# Changing an antibody Fv against diphthamide biosynthesis protein 3

The target was diphthamide biosynthesis protein 3 from Basidiomycota: MPRPNYYDEVELEDMSYDEERDLFHYPCPCGDRFEITRIQLKDAEDVARCPSCSLIIRVVFDPLDFEEDDDVAPASQIATSATPVAQAA

The starting binder was an antibody Fv: VH: EVQLVESGGGLVQPGGSLRLSCAASGFTINDGIIHWVRQAPGKGLEWVASIFLSVSGTYYADSVKGRFTISADTSKNTAYLQMNSLRAEDTAVYYCARSSPFYGGGSPHGFDYWGQGTLVTVSS VL: DIQMTQSPSSLSASVGDRVTITCRASQSISKRLAWYQQKPGKAPKLLIYSATKLQSGVPSRFSGSRSGTDFTLTISSLQPEDFATYYCQQVSITTGRITFGQGTKVEIK

The two are predicted to dock like this:
């Protein structure tokens, strides 16, 4: 299959977090926003989609920030800026 | 190859109007993002407006919102900048430029082709 | 809006010198930065895109680097044709308005 045409490649730390919907979002050129949920990131999905147009972006993130419950939690969830607001949810 | 040619500059009185054209060749304007950038005499570069036709997006600097309108005619492969209510501070060389809308294609995050510029002078 | 603070405003250098120009963004812009060269009476010419990538046809003595919100253009060995004004630019229309640094004039010493 051909590689998807990403509009952009965006680091997760540059996305905004919506606590109510438990998702990250980033502005879309069409006027809406690209969205990807915490559950999608936990499942190693890295494509955020705009609900209003066909544009997509690739999300760059550290999969270890979304490890399963068996792992010991990071020493400080508040101190790290490398993993955006995902710790606050 | 890829070319952008501006036209329509000239001398105009304050409060007047002028329409600039940016004729593109070597690519289809639907496949890119077209920008207007101006440079006042002896000054730096200032972004003015952009059009992203494939998502029907238009974007303006605060300094021109409500006065300038960017548009395009795809049958002529040409973008336009309609400038109304012109002021002395709008005096500049106006360039059109292109960027690629997709990551990994062309030169993303950069304006890879520029026109020669057209001079707009706003004075009494 | 994202502000781009470029330094220095001007510098004097000799042919063969290593020249470094810095641009700082007021907030994260990731790699969405470009560098341009402009000579008097000419349109700007793209040198570096995506912060570090050399545009086709640009000599390899030009390089770009990023550390957080600090971006650097380096000319490893200045040539006579490199005396010009250089601009950095934040290029994404969706993360803020497109903005240029104020420019750096590189002059012959």
């Amino acid at each position: 299959m051909p590689r998807p045409n990403y509009y952009d490649e965006v680091e997760l730390e540059d996305m905004s977090y919506d606590e109510e919907r438990d998702l990250f979002h980033y502005p879309c050129p069409c006027g809406d926003r690209f969205e990807i949920t915490r559950i999608q990131l936990k499942d190693a999905e890295d494509v955020a989609r705009c609900p209003s147009c066909s544009l997509i972006i690739r999300v760059v993130f550290d999969p270890l920030d979304f490890e399963e419950d068996d792992d010991v939690a990071p020493a400080s969830q508040i101190a790290t800026s490398a993993t955006p607001v995902a710790q606050a949810a | 190859e890829v070319q952008l040619v501006e036209s329509g500059g000239g001398l105009v009185q304050p409060g007047g109007s002028l329409r600039l054209s940016c004729a593109a060749s070597g690519f289809t304007i639907n496949d890119g993002i077209i920008h207007w950038v101006r440079q006042a005499p002896g000054k730096g570069l200032e972004w003015v407006a952009s059009i992203f036709l494939s998502v029907s997006g238009t974007y303006y600097a605060d300094s021109v919102k409500g006065r300038f309108t960017i548009s395009a005619d795809t049958s002529k492969n040409t973008a336009y900048l309609q400038m109304n209510s012109l002021r002395a501070e709008d005096t500049a060389v106006y360039y059109c430029a292109r960027s690629s809308p997709f990551y990994g294609g062309g030169s993303p995050h950069g304006f890879d082709y520029w026109g020669q510029g057209t001079l707009v002078t706003v004075s009494s | 809006d994202i502000q781009m603070t470029q330094s220095p405003s001007s510098l004097s250098a000799s042919v063969g010198d290593r020249v470094t120009i810095t641009c700082r963004a007021s907030q994260s812009i990731s790699k969405r930065l470009a560098w341009y060269q402009q000579k008097p009476g000419k349109a700007p010419k793209l040198l570096i895109y995506s912060a570090t990538k050399l545009q086709s046809g640009v000599p390899s003595r030009f390089s770009g680097s990023r550390s957080g919100t600090d971006f650097t253009l380096t000319i490893s060995s200045l040539q006579p044709e490199d005396f010009a004004t250089y601009y950095c630019q934040q290029v994404s229309i969706t993360t803020g308005r497109i903005t240029f640094g104020q420019g750096t004039k590189v002059e012959i010493k």

The site took in the target's N-terminal stretch from N5 to D14, the strand and loop from Y26 to C30, and the loop residues C53 and L55. Binder residues are marked VH or VL throughout, and unmarked residues belong to the target. Numbering is sequential along each chain and follows no antibody scheme.

At the start, CDR-H3 lay along the N-terminal stretch, CDR-H2 covered P29 and its neighbours, CDR-L1 met D8 and E9, and CDR-L3 rested against Y26, P27 and P29. Nothing here was made or assayed: every structure and binding outcome was computed.

## 1. VL S28→K and VL R32→S

With VL S28→K and VL R32→S, the variant was predicted to bind more weakly than the running best, then the starting design. It could not be placed reliably on the target. VL S28 had made no consistent contact, whereas VL R32 had formed a salt bridge with D8 and a hydrogen bond to the E9 backbone. Serine is uncharged and too short to do the same, which makes that loss the likelier cause.

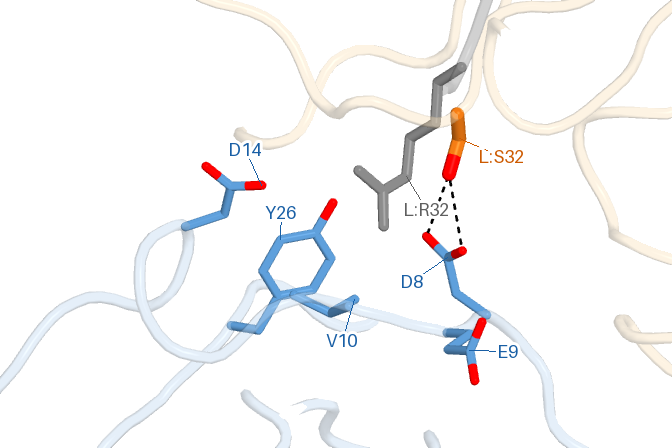
VL R32→S near D8, E9 and Y26, with the old side chain gray, the new one orange and target residues blue. Dashes in these pictures mark polar contacts in a single prediction; some don't hold up in repeat predictions, and the text doesn't count them.

## 2. VH P101→I and VH F102→Y

With VH P101→I and VH F102→Y present, the binder's modelled hold on the target tightened greatly. Proline at VH 101 had grazed Y7, and isoleucine grazed both Y6 and Y7. The tyrosine lay against N5 as the phenylalanine had, while neighbouring VH Y103 gained packing on Y6.

These small differences hardly explain so large a gain. Replacing proline frees the backbone and may have let CDR-H3 settle better, but neither change can be credited alone. Both were carried forward in the new running best.

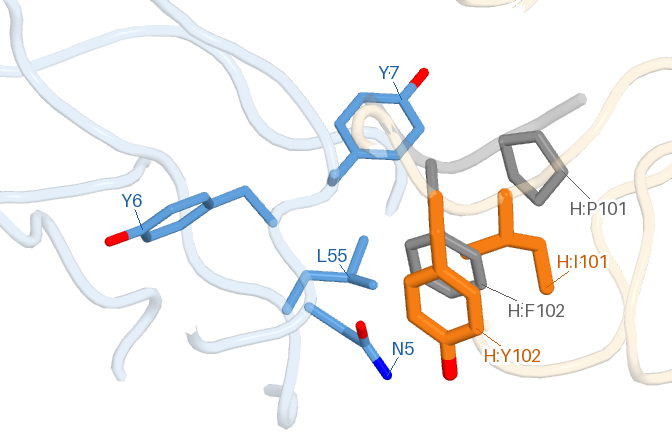
VH P101→I and VH F102→Y beside N5, Y6, Y7 and L55.

## 3. VH Y103→I and VL I93→V

When VH Y103→I and VL I93→V were applied, predicted binding weakened. Isoleucine kept the backbone hydrogen bond with Y6 and the packing on Y6 and D8, but no longer reached E9. VL 93 went from brushing Y7 and P29 to resting on Y26, while VL T94 lost P29 and VL T95 lost Y26. The disturbed CDR-L3 may have been the cost, and the pair was dropped.

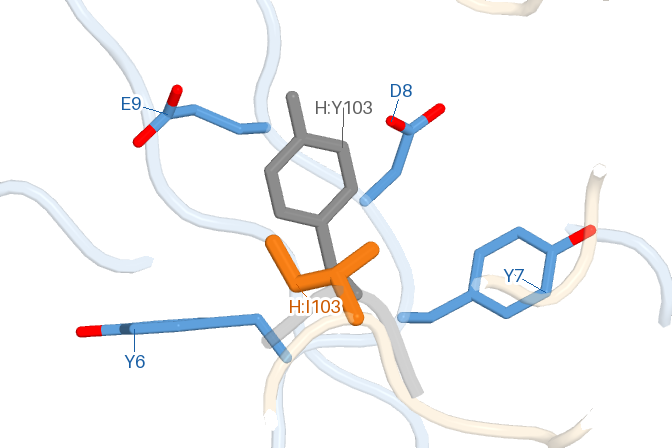
VH Y103→I alongside Y6, Y7, D8 and E9.

## 4. VH I101→W and VL S30→R

Adding VH I101→W and VL S30→R was predicted to make binding much weaker. No dependable complex emerged. The old residues had made only glancing contact, VH I101 with Y6 and Y7 and VL S30 with D14. Both replacements were far larger and may have crowded the interface, since a light contact need not mean spare room.

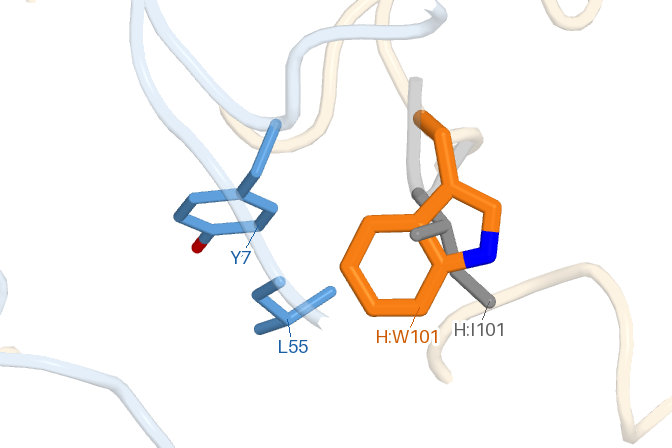
VH I101→W near Y7 and L55, with the variant laid onto the earlier design's pose.

## 5. VH V55→M and VL S30→Y

With VH V55→M and VL S30→Y made, computed recognition of the target deteriorated sharply. The binder's position was again uncertain. VH V55 had nestled among P29, C30, C53 and L55, a patch that may suit compact valine better than long, flexible methionine. Tyrosine also added bulk where VL S30 had skimmed D14, so either change could have been responsible.

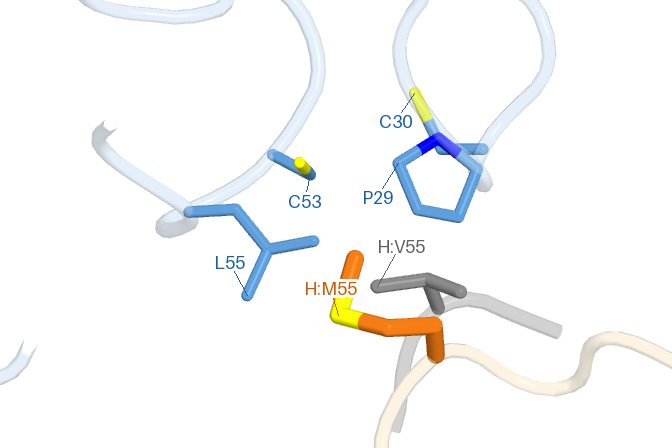
VH V55→M at the patch formed by P29, C30, C53 and L55.

## 6. VH S54→L and VH Y103→I

Relative to the running best, VH S54→L and VH Y103→I made the Fv a better predicted binder. VH S54 had made no lasting contact, and leucine brought a nonpolar side chain just within reach of L55. VH I103 again gave up E9 while keeping the backbone bond with Y6 and the packing on Y6 and D8. Elsewhere, VH Y59 gained packing on P29, VH Y102 on Y6 and VH H109 on D8.

The same VH Y103→I change had appeared in the weaker design 3, so its partner mattered, although its own contribution remained unknown. Both changes were carried forward in the new running best.

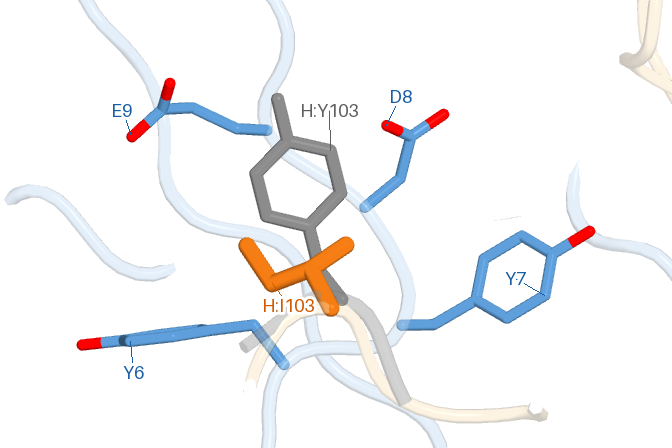
VH Y103→I against the target stretch from Y6 to E9.

## 7. VH L54→V and VL R32→Q

The variant with VH L54→V and VL R32→Q was expected to bind more weakly than the running best. The shorter valine lost touch with L55. Glutamine hydrogen-bonded to D8 and Y26, but lacked arginine's salt bridge and its bond to the E9 backbone.

VL S30 engaged D14 and VL K31 paired with E11, while VH V55 lost C53, VH Y59 its packing on P29 and VH H109 its packing on D8. New polar contacts at the edge apparently did not repay the central losses.

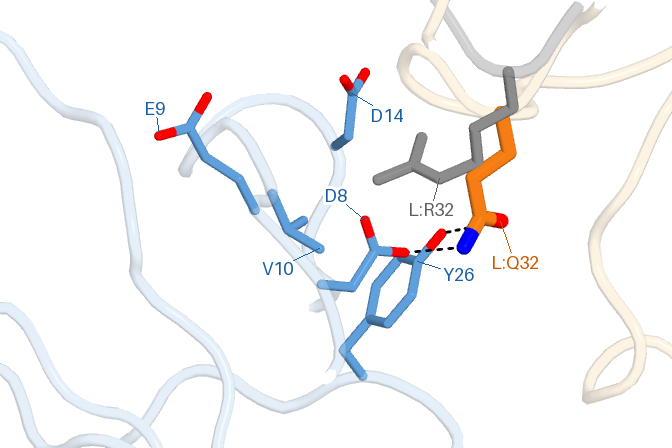
VL R32→Q among D8, E9, V10, D14 and Y26.

## 8. VL S30→K and VL I93→V

With VL S30→K and VL I93→V in place, the predicted hold on the target loosened greatly. Where serine had only skirted E11 and D14, lysine formed salt bridges with E11, E13 and D14. VL V93 lay against Y7 and hydrogen-bonded to it through the backbone.

However, VL R32 traded the E9 backbone for Y26, and both VH Y59 and VL T94 lost their packing on P29. Exposed salt bridges compete with water and often yield little, so they may have been a poor exchange for covering the proline.

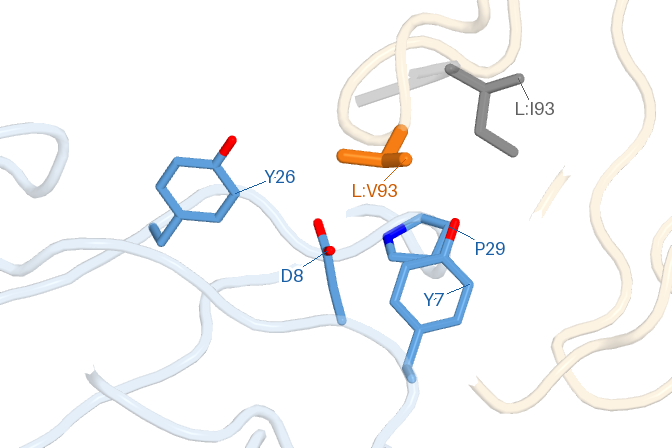
VL I93→V near Y7, D8, Y26 and P29.

## 9. VH I101→L and VH Y102→G

Applying VH I101→L and VH Y102→G weakened computed binding severely. The variant had no trustworthy placement. VH I101 had lightly touched Y6, Y7 and L55, and VH Y102 had covered N5 and Y6. Glycine removed that ring and added flexibility, while leucine moved the branch point at VH 101. Either could have unsettled CDR-H3.

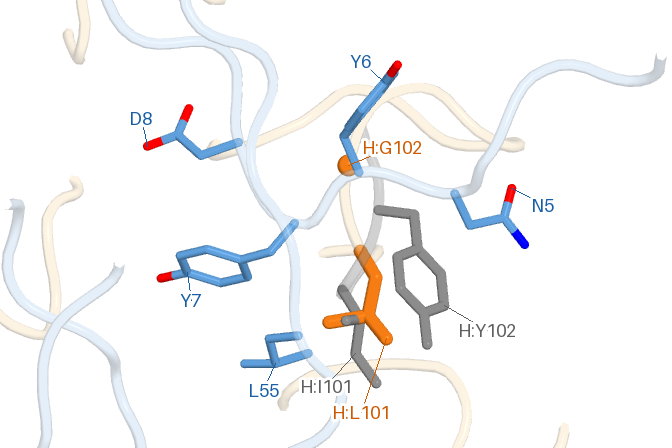
VH I101→L and VH Y102→G beside N5, Y6, Y7, D8 and L55.

## 10. VH V55→I and VL I98→V

Adding VH V55→I and VL I98→V made predicted binding much weaker. Isoleucine touched the same P29, C30, C53 and L55 as valine, and neither residue at VL 98 made sustained target contact.

VL I93 gained Y26, but the packing of VH Y59 on P29, VH Y102 on Y6 and VH H109 on D8 disappeared. An extra carbon in a snug patch, or altered support for CDR-L3, might have propagated that far. The contacts did not distinguish the two.

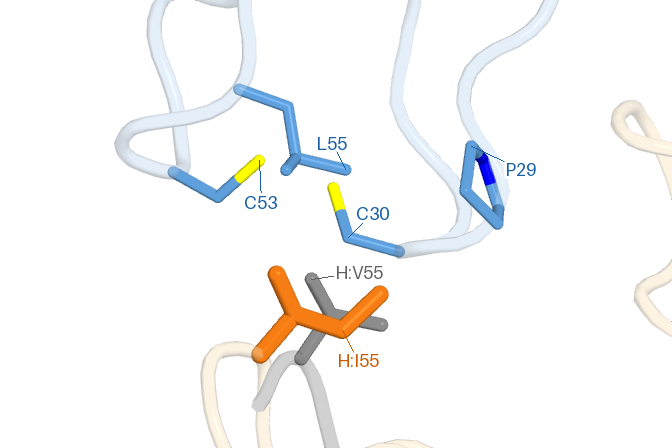
VH V55→I against P29, C30, C53 and L55.

## 11. VL R32→F and VL T94→E

Once VL R32→F and VL T94→E were made, modelled recognition deteriorated. Phenylalanine lay against D8 but could supply neither the salt bridge nor the bond to the E9 backbone. Glutamate kept threonine's packing on P27 and P29 and hydrogen-bonded to Y7 and Y26, but put a negative charge near D8.

D8 thus lost a positive partner and gained a like-charged neighbour, a plausible reason for the decline. VH Y59 and VH H109 also lost their packing on P29 and D8, respectively.

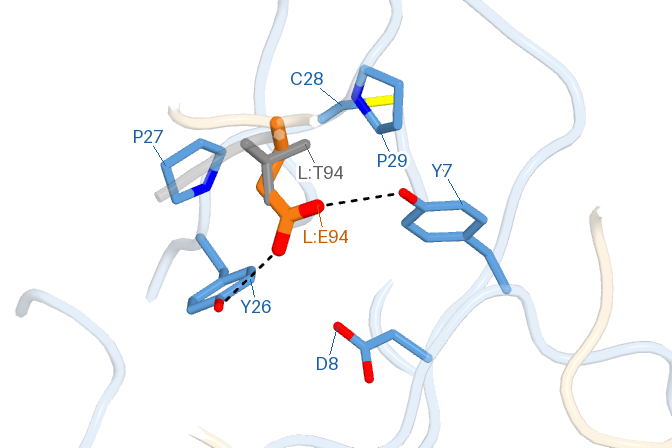
VL T94→E near Y7, D8 and the stretch from Y26 to P29.

## 12. VH I101→L and VH Y102→F

Relative to the running best, VH I101→L and VH Y102→F gave a far poorer predicted binder. Leucine pressed on Y7 where isoleucine had only brushed it, and phenylalanine still covered N5 and Y6, but the binder shifted.

Light-chain contacts formed with E11, D14 and Y26. Meanwhile VH V55 lost C53, VH Y59 its packing on P29 and VH H109 its hydrogen bond to the Y7 backbone. Together with design 2, this suggested that the isoleucine and tyrosine pair helped seat the whole Fv.

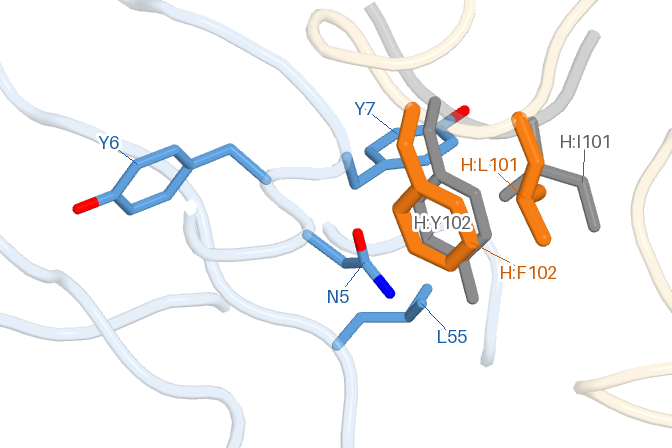
VH I101→L and VH Y102→F next to N5, Y6, Y7 and L55.

## 13. VL S30→D and VL T94→Y

The variant with VL S30→D and VL T94→Y was predicted to bind far more weakly than the running best. Aspartate hydrogen-bonded to Y26 but sat close to the like-charged D14. Tyrosine kept threonine's contact with P27 and lost P29, as did the packing of VH Y59.

VH H109 gained a hydrogen bond to D8 but lost the Y7 backbone, and VL R32 lost the E9 backbone. Repulsion and a less covered P29 probably both contributed.

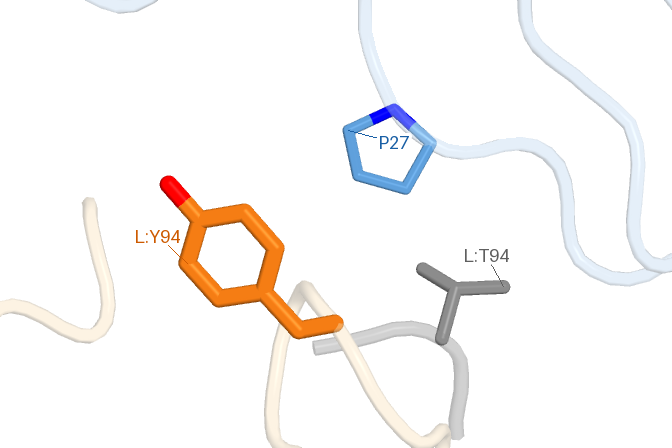
VL T94→Y beside P27, with the old binder laid onto the new pose.

## 14. VH F52→Y and VL S30→N

With VH F52→Y and VL S30→N present, the computed hold on the target loosened drastically. No convincing complex was obtained. VH F52 had sat against Y7, P29 and L55, a largely nonpolar setting where an added hydroxyl might find neither room nor a partner. VL S30, at the fringe near E11 and D14, had been replaced in other weak designs too, so the hydroxyl could not be singled out.

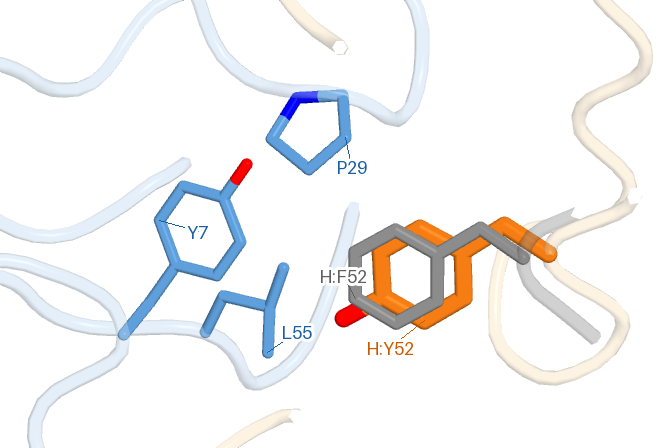
VH F52→Y among Y7, P29 and L55.

## 15. VH V55→W and VH Y102→T

When VH V55→W and VH Y102→T were applied, predicted binding weakened greatly. The binder could not be positioned with confidence. Tryptophan was probably too large for valine's place among P29, C30, C53 and L55, in line with the methionine and isoleucine variants. Threonine, meanwhile, could offer little of the broad surface tyrosine had laid over N5 and Y6.

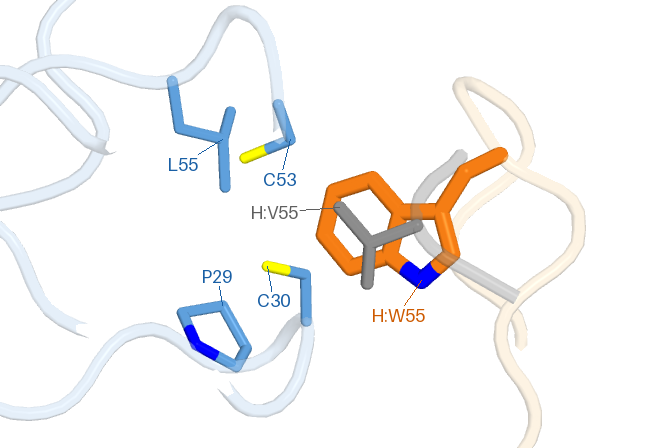
VH V55→W at P29, C30, C53 and L55.

## 16. VH Y102→N and VL T95→W

Adding VH Y102→N and VL T95→W was expected to make binding much weaker. Asparagine kept N5 but lost Y6. Despite its size, tryptophan only grazed P27, whereas threonine had rested on Y26. VL T94 also lost P29, and VL R32 exchanged the E9 backbone for Y26. Both loops appeared to fit less closely, and the running best stood.

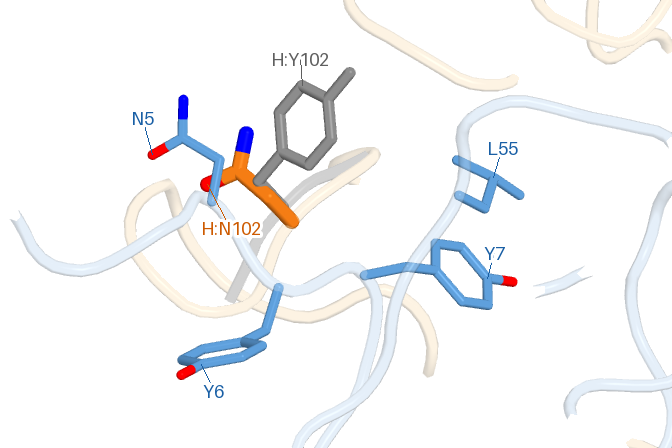
VH Y102→N near N5, Y6, Y7 and L55.

## The overall best

Design 6 was the overall best, combining VH S54→L, VH P101→I, VH F102→Y and VH Y103→I with an unchanged VL. It was predicted to bind far better than the start, with moderate confidence in the modelled interface.

Its sequence was: VH: EVQLVESGGGLVQPGGSLRLSCAASGFTINDGIIHWVRQAPGKGLEWVASIFLLVSGTYYADSVKGRFTISADTSKNTAYLQMNSLRAEDTAVYYCARSSIYIGGGSPHGFDYWGQGTLVTVSS VL: DIQMTQSPSSLSASVGDRVTITCRASQSISKRLAWYQQKPGKAPKLLIYSATKLQSGVPSRFSGSRSGTDFTLTISSLQPEDFATYYCQQVSITTGRITFGQGTKVEIK

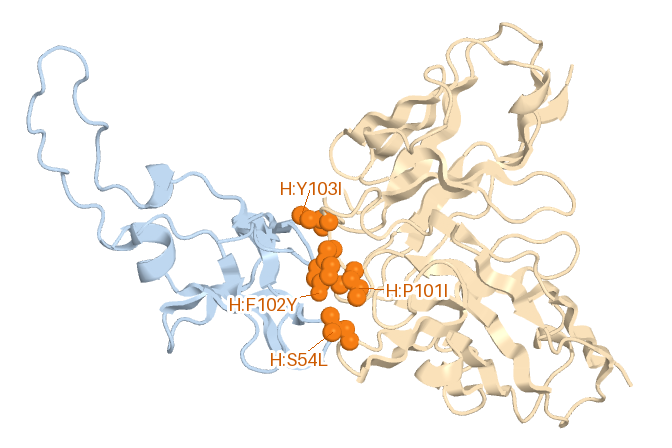
The whole final complex, with the target pale blue, the binder pale orange and the side chains that differ from the start as orange spheres.

## What this target wants

Changes always came in pairs, so preferences at single positions are inferences. Around P29 and L55, the predictions favored close nonpolar packing: phenylalanine at VH 52, compact valine at VH 55 and leucine at the edge at VH 54. VH Y59 both covered P29 and hydrogen-bonded to its backbone.

Along N5 to D8, they favored isoleucine at VH 101 with tyrosine at VH 102. The backbone bond from VH 103 to Y6 survived with either tyrosine or isoleucine, and VH H109 held the Y7 backbone while lying against Y7 and D8. In the light chain, the predictions favored arginine at VL 32 for D8 and the E9 backbone, and small threonines at VL 94 and VL 95 against Y26, P27 and P29.

They disfavored designs that enlarged VH 55, removed the charge at VL 32, replaced the serine at VL 30 or brought acidic side chains near D8 or D14. Extra salt bridges to E11, E13 and D14 never rescued predicted binding when packing on P29 was lost.